# Shaping a minibinder for a clostridial HPr domain

How can a small helical protein grip a surface where oily side chains, charged groups and exposed backbone lie side by side? It has to cover the nonpolar parts while replacing the hydrogen bonds that buried polar groups would otherwise make with water. Here that surface belongs to an HPr domain-containing protein from Clostridia.

The target sequence: MLTKQVDSRERVFRPIPISYLIQTANQFDCDIFVTSDKYTANVKQYDEVKNLRMTGFLTFYFKGSDELEAEDRIQKILWEDNEG

The starting binder, 83 residues long: SSLEEQLYRALRKGFSSKMRKAIAIQARRELKREGIDVSPAEIRRRVEEKKEEWIKLDVEYLLQVFEENGGLSFDLEELERLP

This is the structural model for those sequences.
């Protein structure tokens, strides 16, 4: 399982539509979760993510056979500038 | 507002077949959960209804992110180039 922590207020956060994040996550077999303020949402499910604040301090969890590829793709969508 | 209108324009222009597929996946799951027969026509109908809802929620989300980041650090031109 991979864990990635991001503070969306301190990074140059890409202003992407949340539906694009959901669509991208659905391309992978692994489980993808995001936690904000002690609430966890499945990134693949719009009805869970739309109720979660995707701002502030976020923690992403990737669990599955393609977890490395999924983490790399999600990272590049959300905060590419920091990783170059 | 002017920013809100610019976001709607950009998101409609950038709406893709990938986003349409994502909505269809959710629609199929909803139909099965409701016990309704899954058909191409019913999925297409729900996709069209959901398209506007998803765009509206995306606009609301982006406005929230923009506001929480202080607004001054965002480049409106960059927002119009959404993927």
């Amino acid at each position: 399982m991979l864990t990635k922590q991001v503070d969306s207020r301190e990074r140059v956060f890409r202003p992407i539509p949340i539906s694009y994040l959901i669509q991208t996550a659905n391309q992978f077999d692994c489980d993808i979760f995001v936690t904000s303020d002690k609430y966890t949402a499945n990134v693949k499910q719009y009805d869970e993510v739309k109720n979660l604040r995707m701002t502030g301090f976020l923690t992403f969890y990737f669990k599955g056979s393609d977890e490395l590829e999924a983490e790399d793709r999600i990272q590049k969508i959300l905060w590419e500038d920091n990783e170059g | 507002s002017s920013l809100e209108e610019q976001l709607y324009r950009a998101l409609r222009k950038g709406f893709s077949s990938k986003m349409r597929k994502a909505i269809a996946i959710q629609a199929r799951r909803e139909l099965k959960r409701e016990g309704i027969d899954v058909s191409p026509a019913e999925i297409r109908r729900r996709v069209e209804e959901k398209k506007e809802e998803w765009i509206k929620l995306d606009v609301e989300y982006l406005l929230q992110v923009f506001e929480e980041n202080g607004g001054l650090s965002f480049d409106l031109e960059e927002l119009e180039r959404l993927p």

All the structures are models, and every effect on binding is computed from them rather than measured. Each variant is built on the running best and compared with it.

## E68→D

What happens when binder E68, which rests against target T55 from helix 3, is shortened by one carbon?

Computed binding holds steady, and the starting design remains the running best. D68 only grazes T55, while binder Q26 gains contact with target Y46. Close packing on T55 seems dispensable.

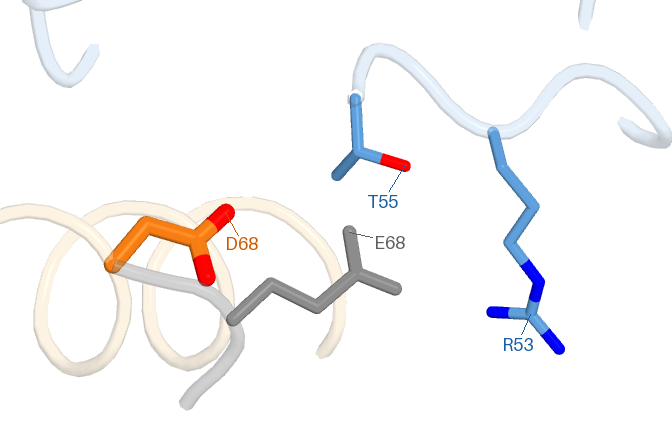
E68→D beside target R53 and T55, with the old side chain gray, the new one orange and target residues blue. In every panel, a dashed line is a polar contact in that particular model; the text goes by what most predictions agree on, which may be fewer bonds.

## D58→A/E68→R

Binder D58, in helix 3, touches target P17 and hydrogen-bonds to the I18 and S19 backbone and the S19 side chain. What if it becomes alanine while binder E68, against target T55, becomes arginine?

Computed binding goes down, and the binder has no reliable placement. Alanine's inability to make those hydrogen bonds is a likely cause, though arginine may contribute.

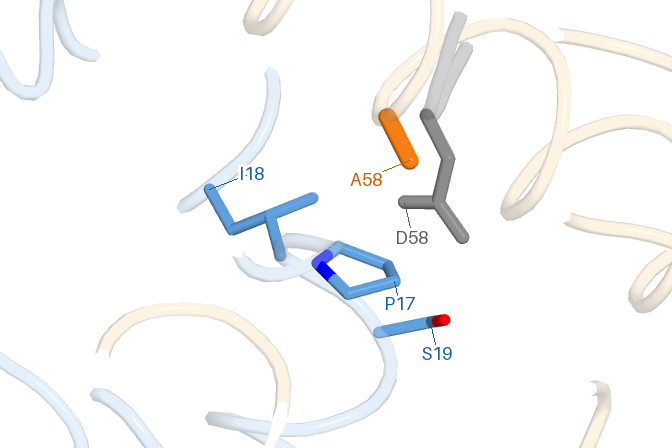
D58→A, laid onto the earlier pose, with target P17, I18 and S19.

## R29→N/W54→V

Binder R29 in helix 2 skims target Q45, and binder W54 in helix 3 lies against target S19 and Y46. What do smaller residues do here?

Computed binding stays level, and neither mutation is kept. N29 still skims Q45, and V54 retains only Y46, which binder Q26 now also touches. The large ring appears optional.

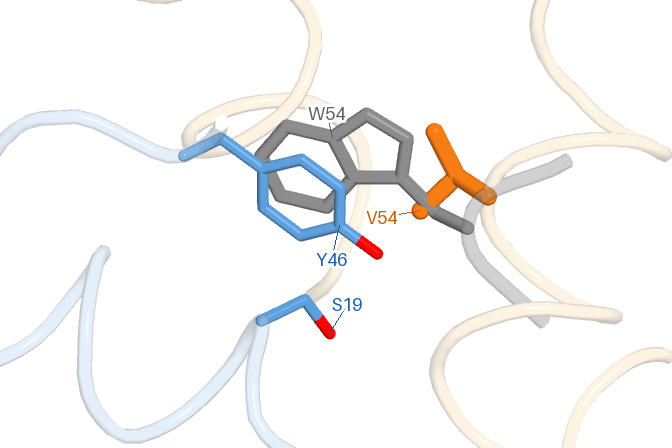
W54→V with target S19 and Y46.

## W54→L

How does leucine compare with binder W54 against target S19 and Y46?

Computed binding is about the same, so tryptophan stays. Leucine keeps both contacts, binder K50 reaches target Y46, and binder E53 forms a salt bridge with target K50. Position 54 apparently accepts several nonpolar shapes.

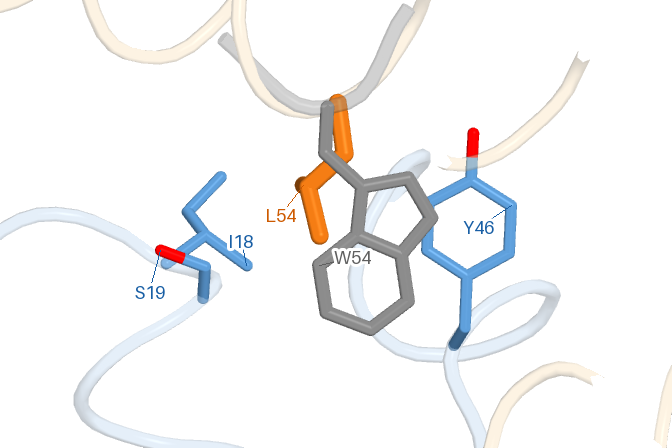
W54→L with target I18, S19 and Y46.

## Q64→R

Binder Q64, in helix 3, brushes target R53 and T55. What follows from giving it a positive charge?

Computed binding hardly moves, and the mutation is dropped. R64 sits near the similarly charged R53, but flexible side chains and surrounding water may soften the repulsion.

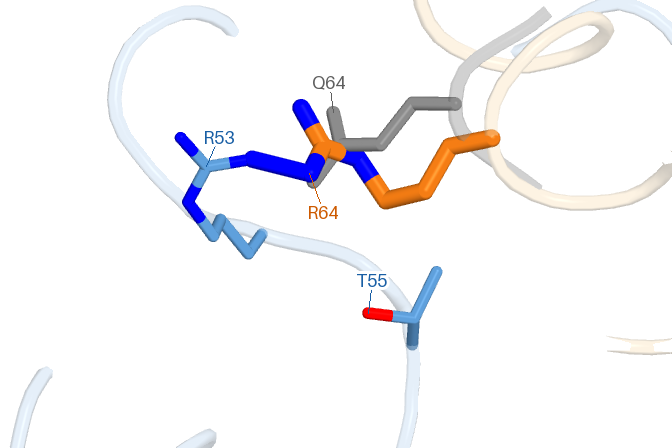
Q64→R with target R53 and T55.

## L11→G

From helix 1, binder L11 leans on target P17. What if its side chain is removed?

Computed binding goes down, and no dependable docking arrangement emerges. Glycine probably leaves the nonpolar proline ring less covered and may also loosen the helix, so leucine stays.

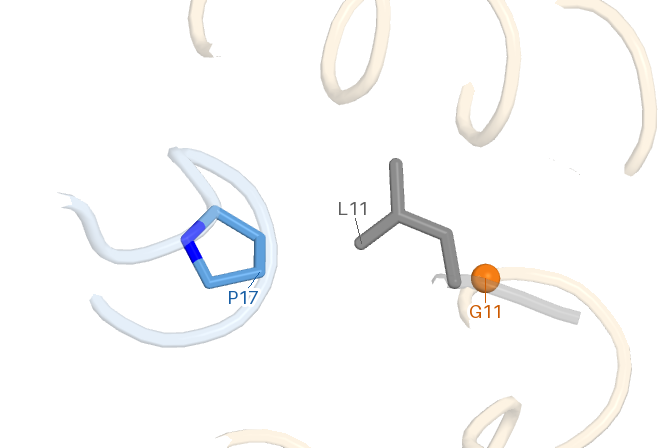
L11→G with target P17.

## A22→S/R29→H

In helix 2, binder A22 contacts target Q23, and binder R29 just reaches target Q45. What do serine and histidine change?

Computed binding is essentially unchanged, and the pair is set aside. Neither new residue holds a consistent target contact, suggesting that the originals contribute little. Binder Y61 gains target P15, while binder L62 loses target I16.

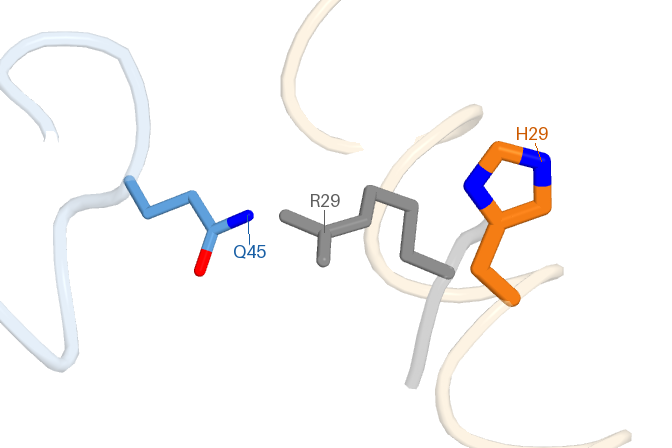
R29→H with target Q45.

## M19→R/Y61→W

Binder M19 in helix 2 grazes target S19 and Q23. Binder Y61 in helix 3 sits against target I18 and M54, hydrogen-bonding to the latter's backbone. What comes of replacing both?

Computed binding goes up, and this variant becomes the running best. W61 keeps I18 and M54, adds target P17 and bonds instead to the target's I16 backbone. R19 lightly touches target S19, Y20 and Q23, and binder V65 meets target F13. Tryptophan's broad ring and NH donor plausibly suit this mix of nonpolar surface and backbone, but neither mutation is tested alone.

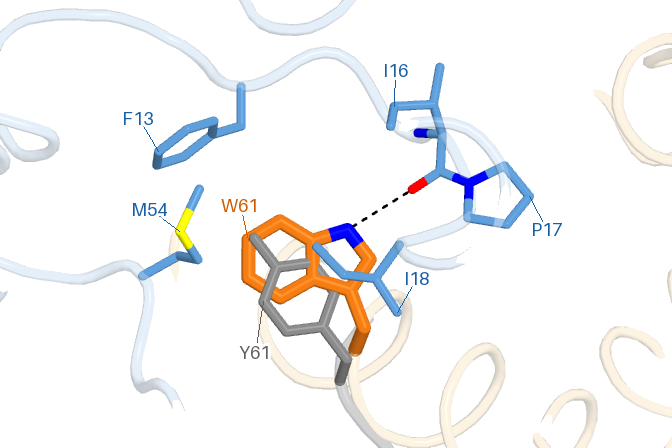
Y61→W with target F13, I16, P17, I18 and M54.

## P83→Q

The binder's terminal P83 rests on target Y20, and its backbone hydrogen-bonds to target Q23. How does glutamine fare there?

Computed binding stays about even, so proline remains. The binder shifts, bringing Q83 against target P17 and binder R19 against Y20, while several contacts disappear, including binder W61's bond to target I16. Gains and losses may cancel.

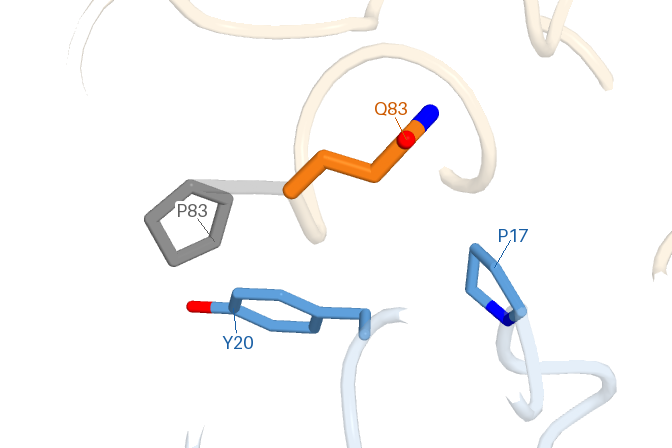
P83→Q with target P17 and Y20, the old binder laid onto the new pose.

## L57→G

Binder L57, in helix 3, contacts target I18, Y46 and K50. What happens without its side chain?

Computed binding goes up sharply, making this the running best. G57 scarcely meets Y46 and K50, but new hydrogen bonds link binder Q26 to the Y46 backbone, the binder's W54 backbone to Y46, and its R19 backbone to target Q23. Although glycine usually destabilizes helices, removing bulk here may let the surfaces settle closer.

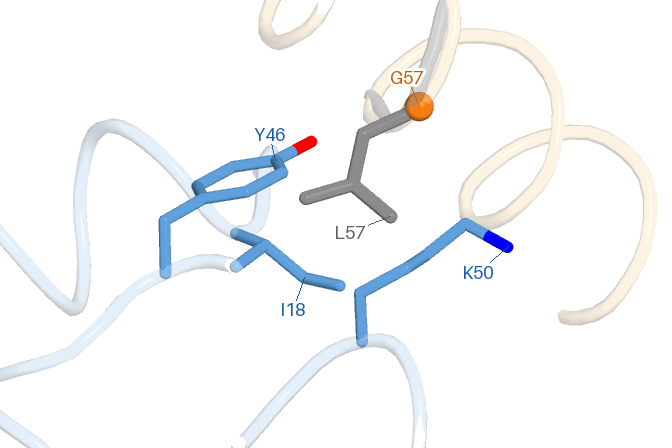
L57→G with target I18, Y46 and K50.

## P83→T

What if threonine replaces binder P83, which lies on target Y20 and bonds through its backbone to target Q23?

Computed binding goes down, and the mutation is discarded. T83 keeps the bond but loses Y20. Binder L82 gains target I16, while binder W61 loses target F13 and P17, and binder R19 loses its backbone bond to Q23. These wider losses may explain the decline.

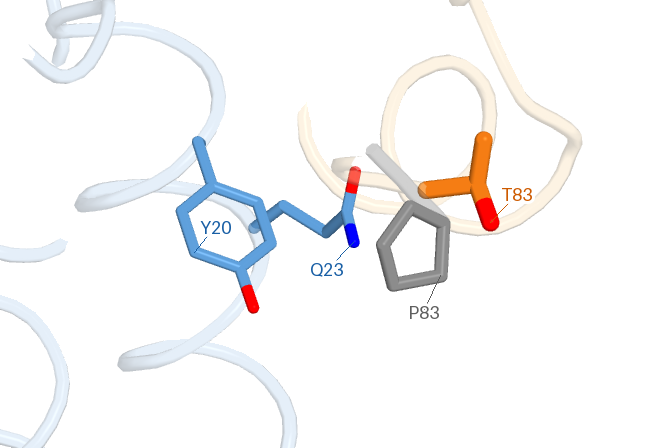
P83→T with target Y20 and Q23.

## D58→P/L62→P

Binder D58 now hydrogen-bonds to target Y46 as well as I18 and S19, and binder L62 covers target P15 and I16. What do prolines do at these helix 3 positions?

Computed binding goes down steeply, with no convincing bound arrangement. Proline lacks the backbone NH that a helix needs, so the pair probably distorts helix 3 besides removing the aspartate's bonds.

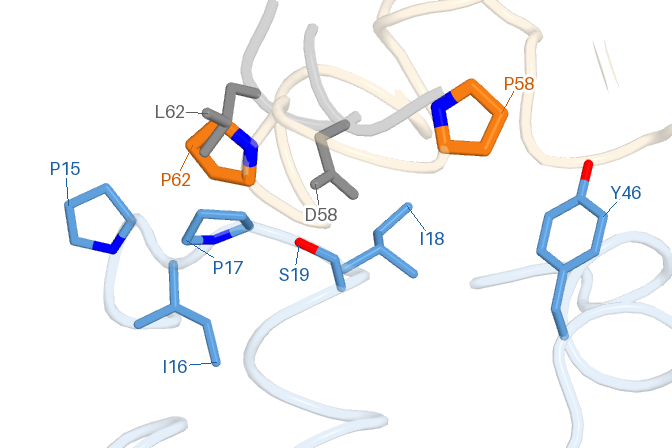
D58→P/L62→P with target P15, I16, P17, I18, S19 and Y46.

## A22→V

Binder A22 now only brushes target Q23 and N26. What difference does valine make?

Computed binding goes up, and the mutation joins the running best. V22 fits against N26, probably filling space that alanine and serine cannot. Binder R19 bonds to target S19 and binder Q26 to the target's K44 backbone, replacing their backbone-mediated bonds with target Q23 and Y46. Binder K50 also forms a salt bridge with target D47.

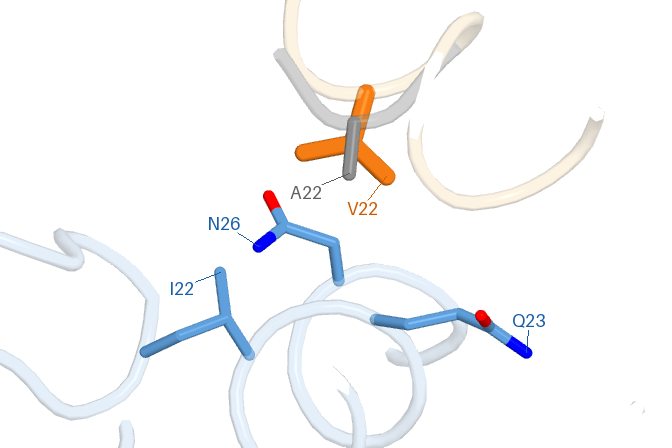
A22→V with target I22, Q23 and N26.

## W61→V/L79→Q

Binder W61 spans target F13, P17, I18 and M54 and bonds to the I16 backbone, while binder L79 in helix 4 skims target P15 and P17. What if both change?

Computed binding goes down heavily, and the binder's position becomes uncertain. Valine has neither the reach nor the side-chain donor of tryptophan or tyrosine, a likely explanation, though the effect of Q79 cannot be separated out.

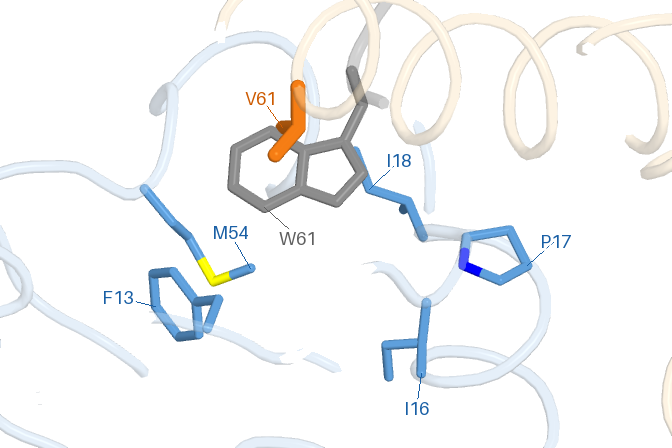
W61→V, laid onto the earlier pose, with target F13, I16, P17, I18 and M54.

## P83→W

How does a large aromatic residue compare with binder P83 at target Y20 and Q23?

Computed binding goes down, so proline stays. W83 touches target P15, I16, P17 and Y20 but lacks the Q23 bond. Binder L82 loses P17 and Y20, and binder E78 loses its salt bridge to target R14. The ring seems to displace useful neighbors.

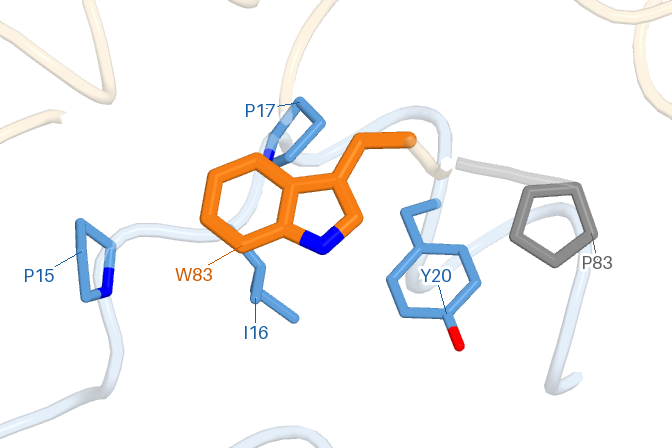
P83→W with target P15, I16, P17 and Y20, the old binder laid onto the new pose.

## L62→I

Binder L62 lies against target P15 and I16. Does it matter where its side chain branches?

Computed binding shows little change, and leucine is retained. I62 keeps both contacts and adds target P17, so either nonpolar shape appears adequate.

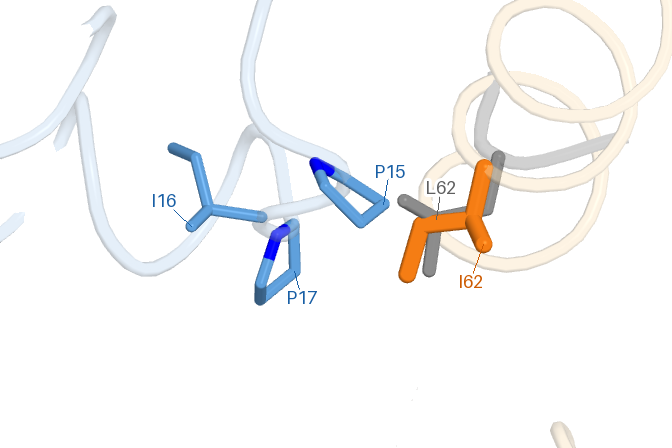
L62→I with target P15, I16 and P17.

## D58→L

Binder D58 touches target P17 and hydrogen-bonds to target I18, S19 and Y46. What does a nonpolar residue of similar shape do?

Computed binding goes down sharply, leaving no trustworthy placement, and aspartate stays. This single mutation isolates position 58: leucine probably covers target backbone NH groups without offering them an acceptor, a shortcoming that alanine and proline share.

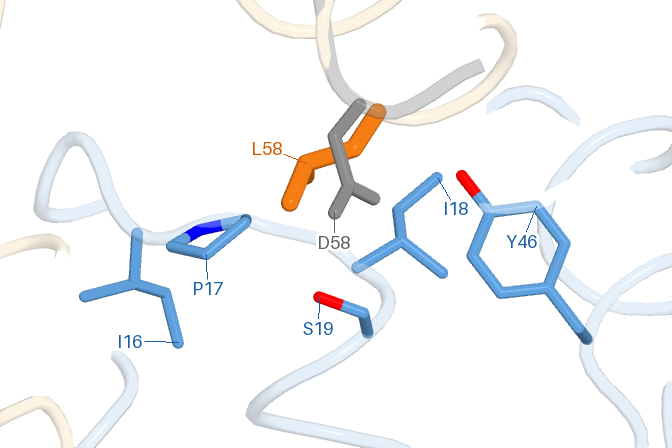
D58→L, laid onto the earlier pose, with target I16, P17, I18, S19 and Y46.

## F74→M

From a loop, binder F74 rests on target P15. What if methionine takes its place?

Computed binding holds level, and the running best is unchanged. M74 makes the same contact, suggesting that an aromatic ring is unnecessary.

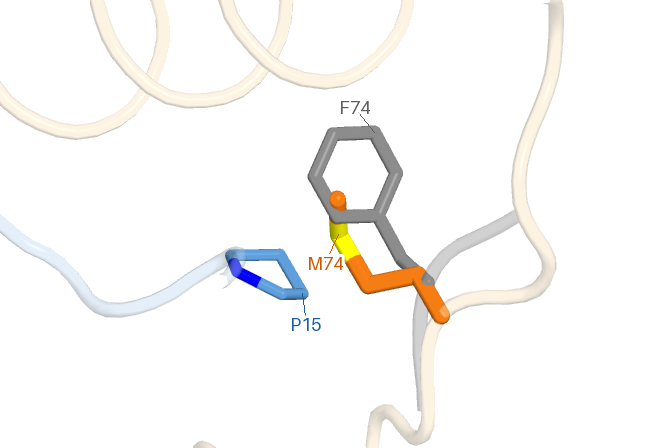
F74→M with target P15.

## What does this target want from a binder?

The best design overall carries M19→R/A22→V/L57→G/Y61→W. Its computed binding is far above that of the starting design, and its interface is modelled with confidence.

Its sequence: SSLEEQLYRALRKGFSSKRRKVIAIQARRELKREGIDVSPAEIRRRVEEKKEEWIKGDVEWLLQVFEENGGLSFDLEELERLP

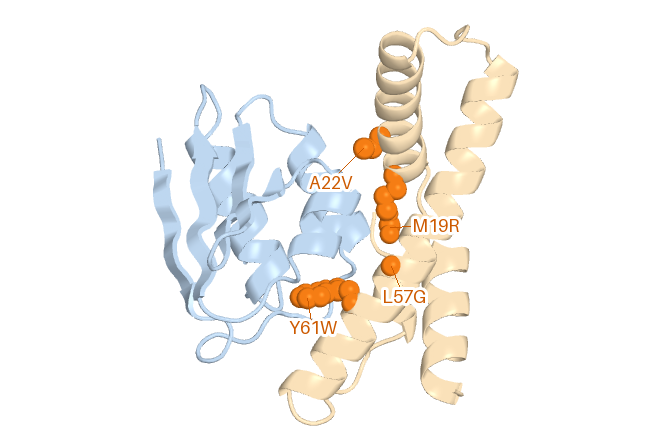
The final complex, with the target pale blue, the binder pale orange and side chains that differ from the start as orange spheres.

The predictions favor an interface centered on binder helix 3. Aspartate at 58 accepts hydrogen bonds from the target's I18 and S19 backbone, and glycine at 57 appears to leave room for target Y46. Tryptophan at 61 covers target F13, P17, I18 and M54, although its benefit is seen only together with binder R19, which finally bonds to target S19 and Q23.

Around that center, they favor leucine at binder position 11 against target P17, valine at 22 against target N26, and proline at 83 against target Y20. Binder positions 54, 62 and 74 tolerate other nonpolar side chains, while 29, 64 and 68 seem permissive.

They argue against a nonpolar residue at binder position 58, glycine at 11, and threonine or tryptophan at 83. On the evidence of paired mutations, they also disfavor prolines within helix 3 and a small side chain at 61.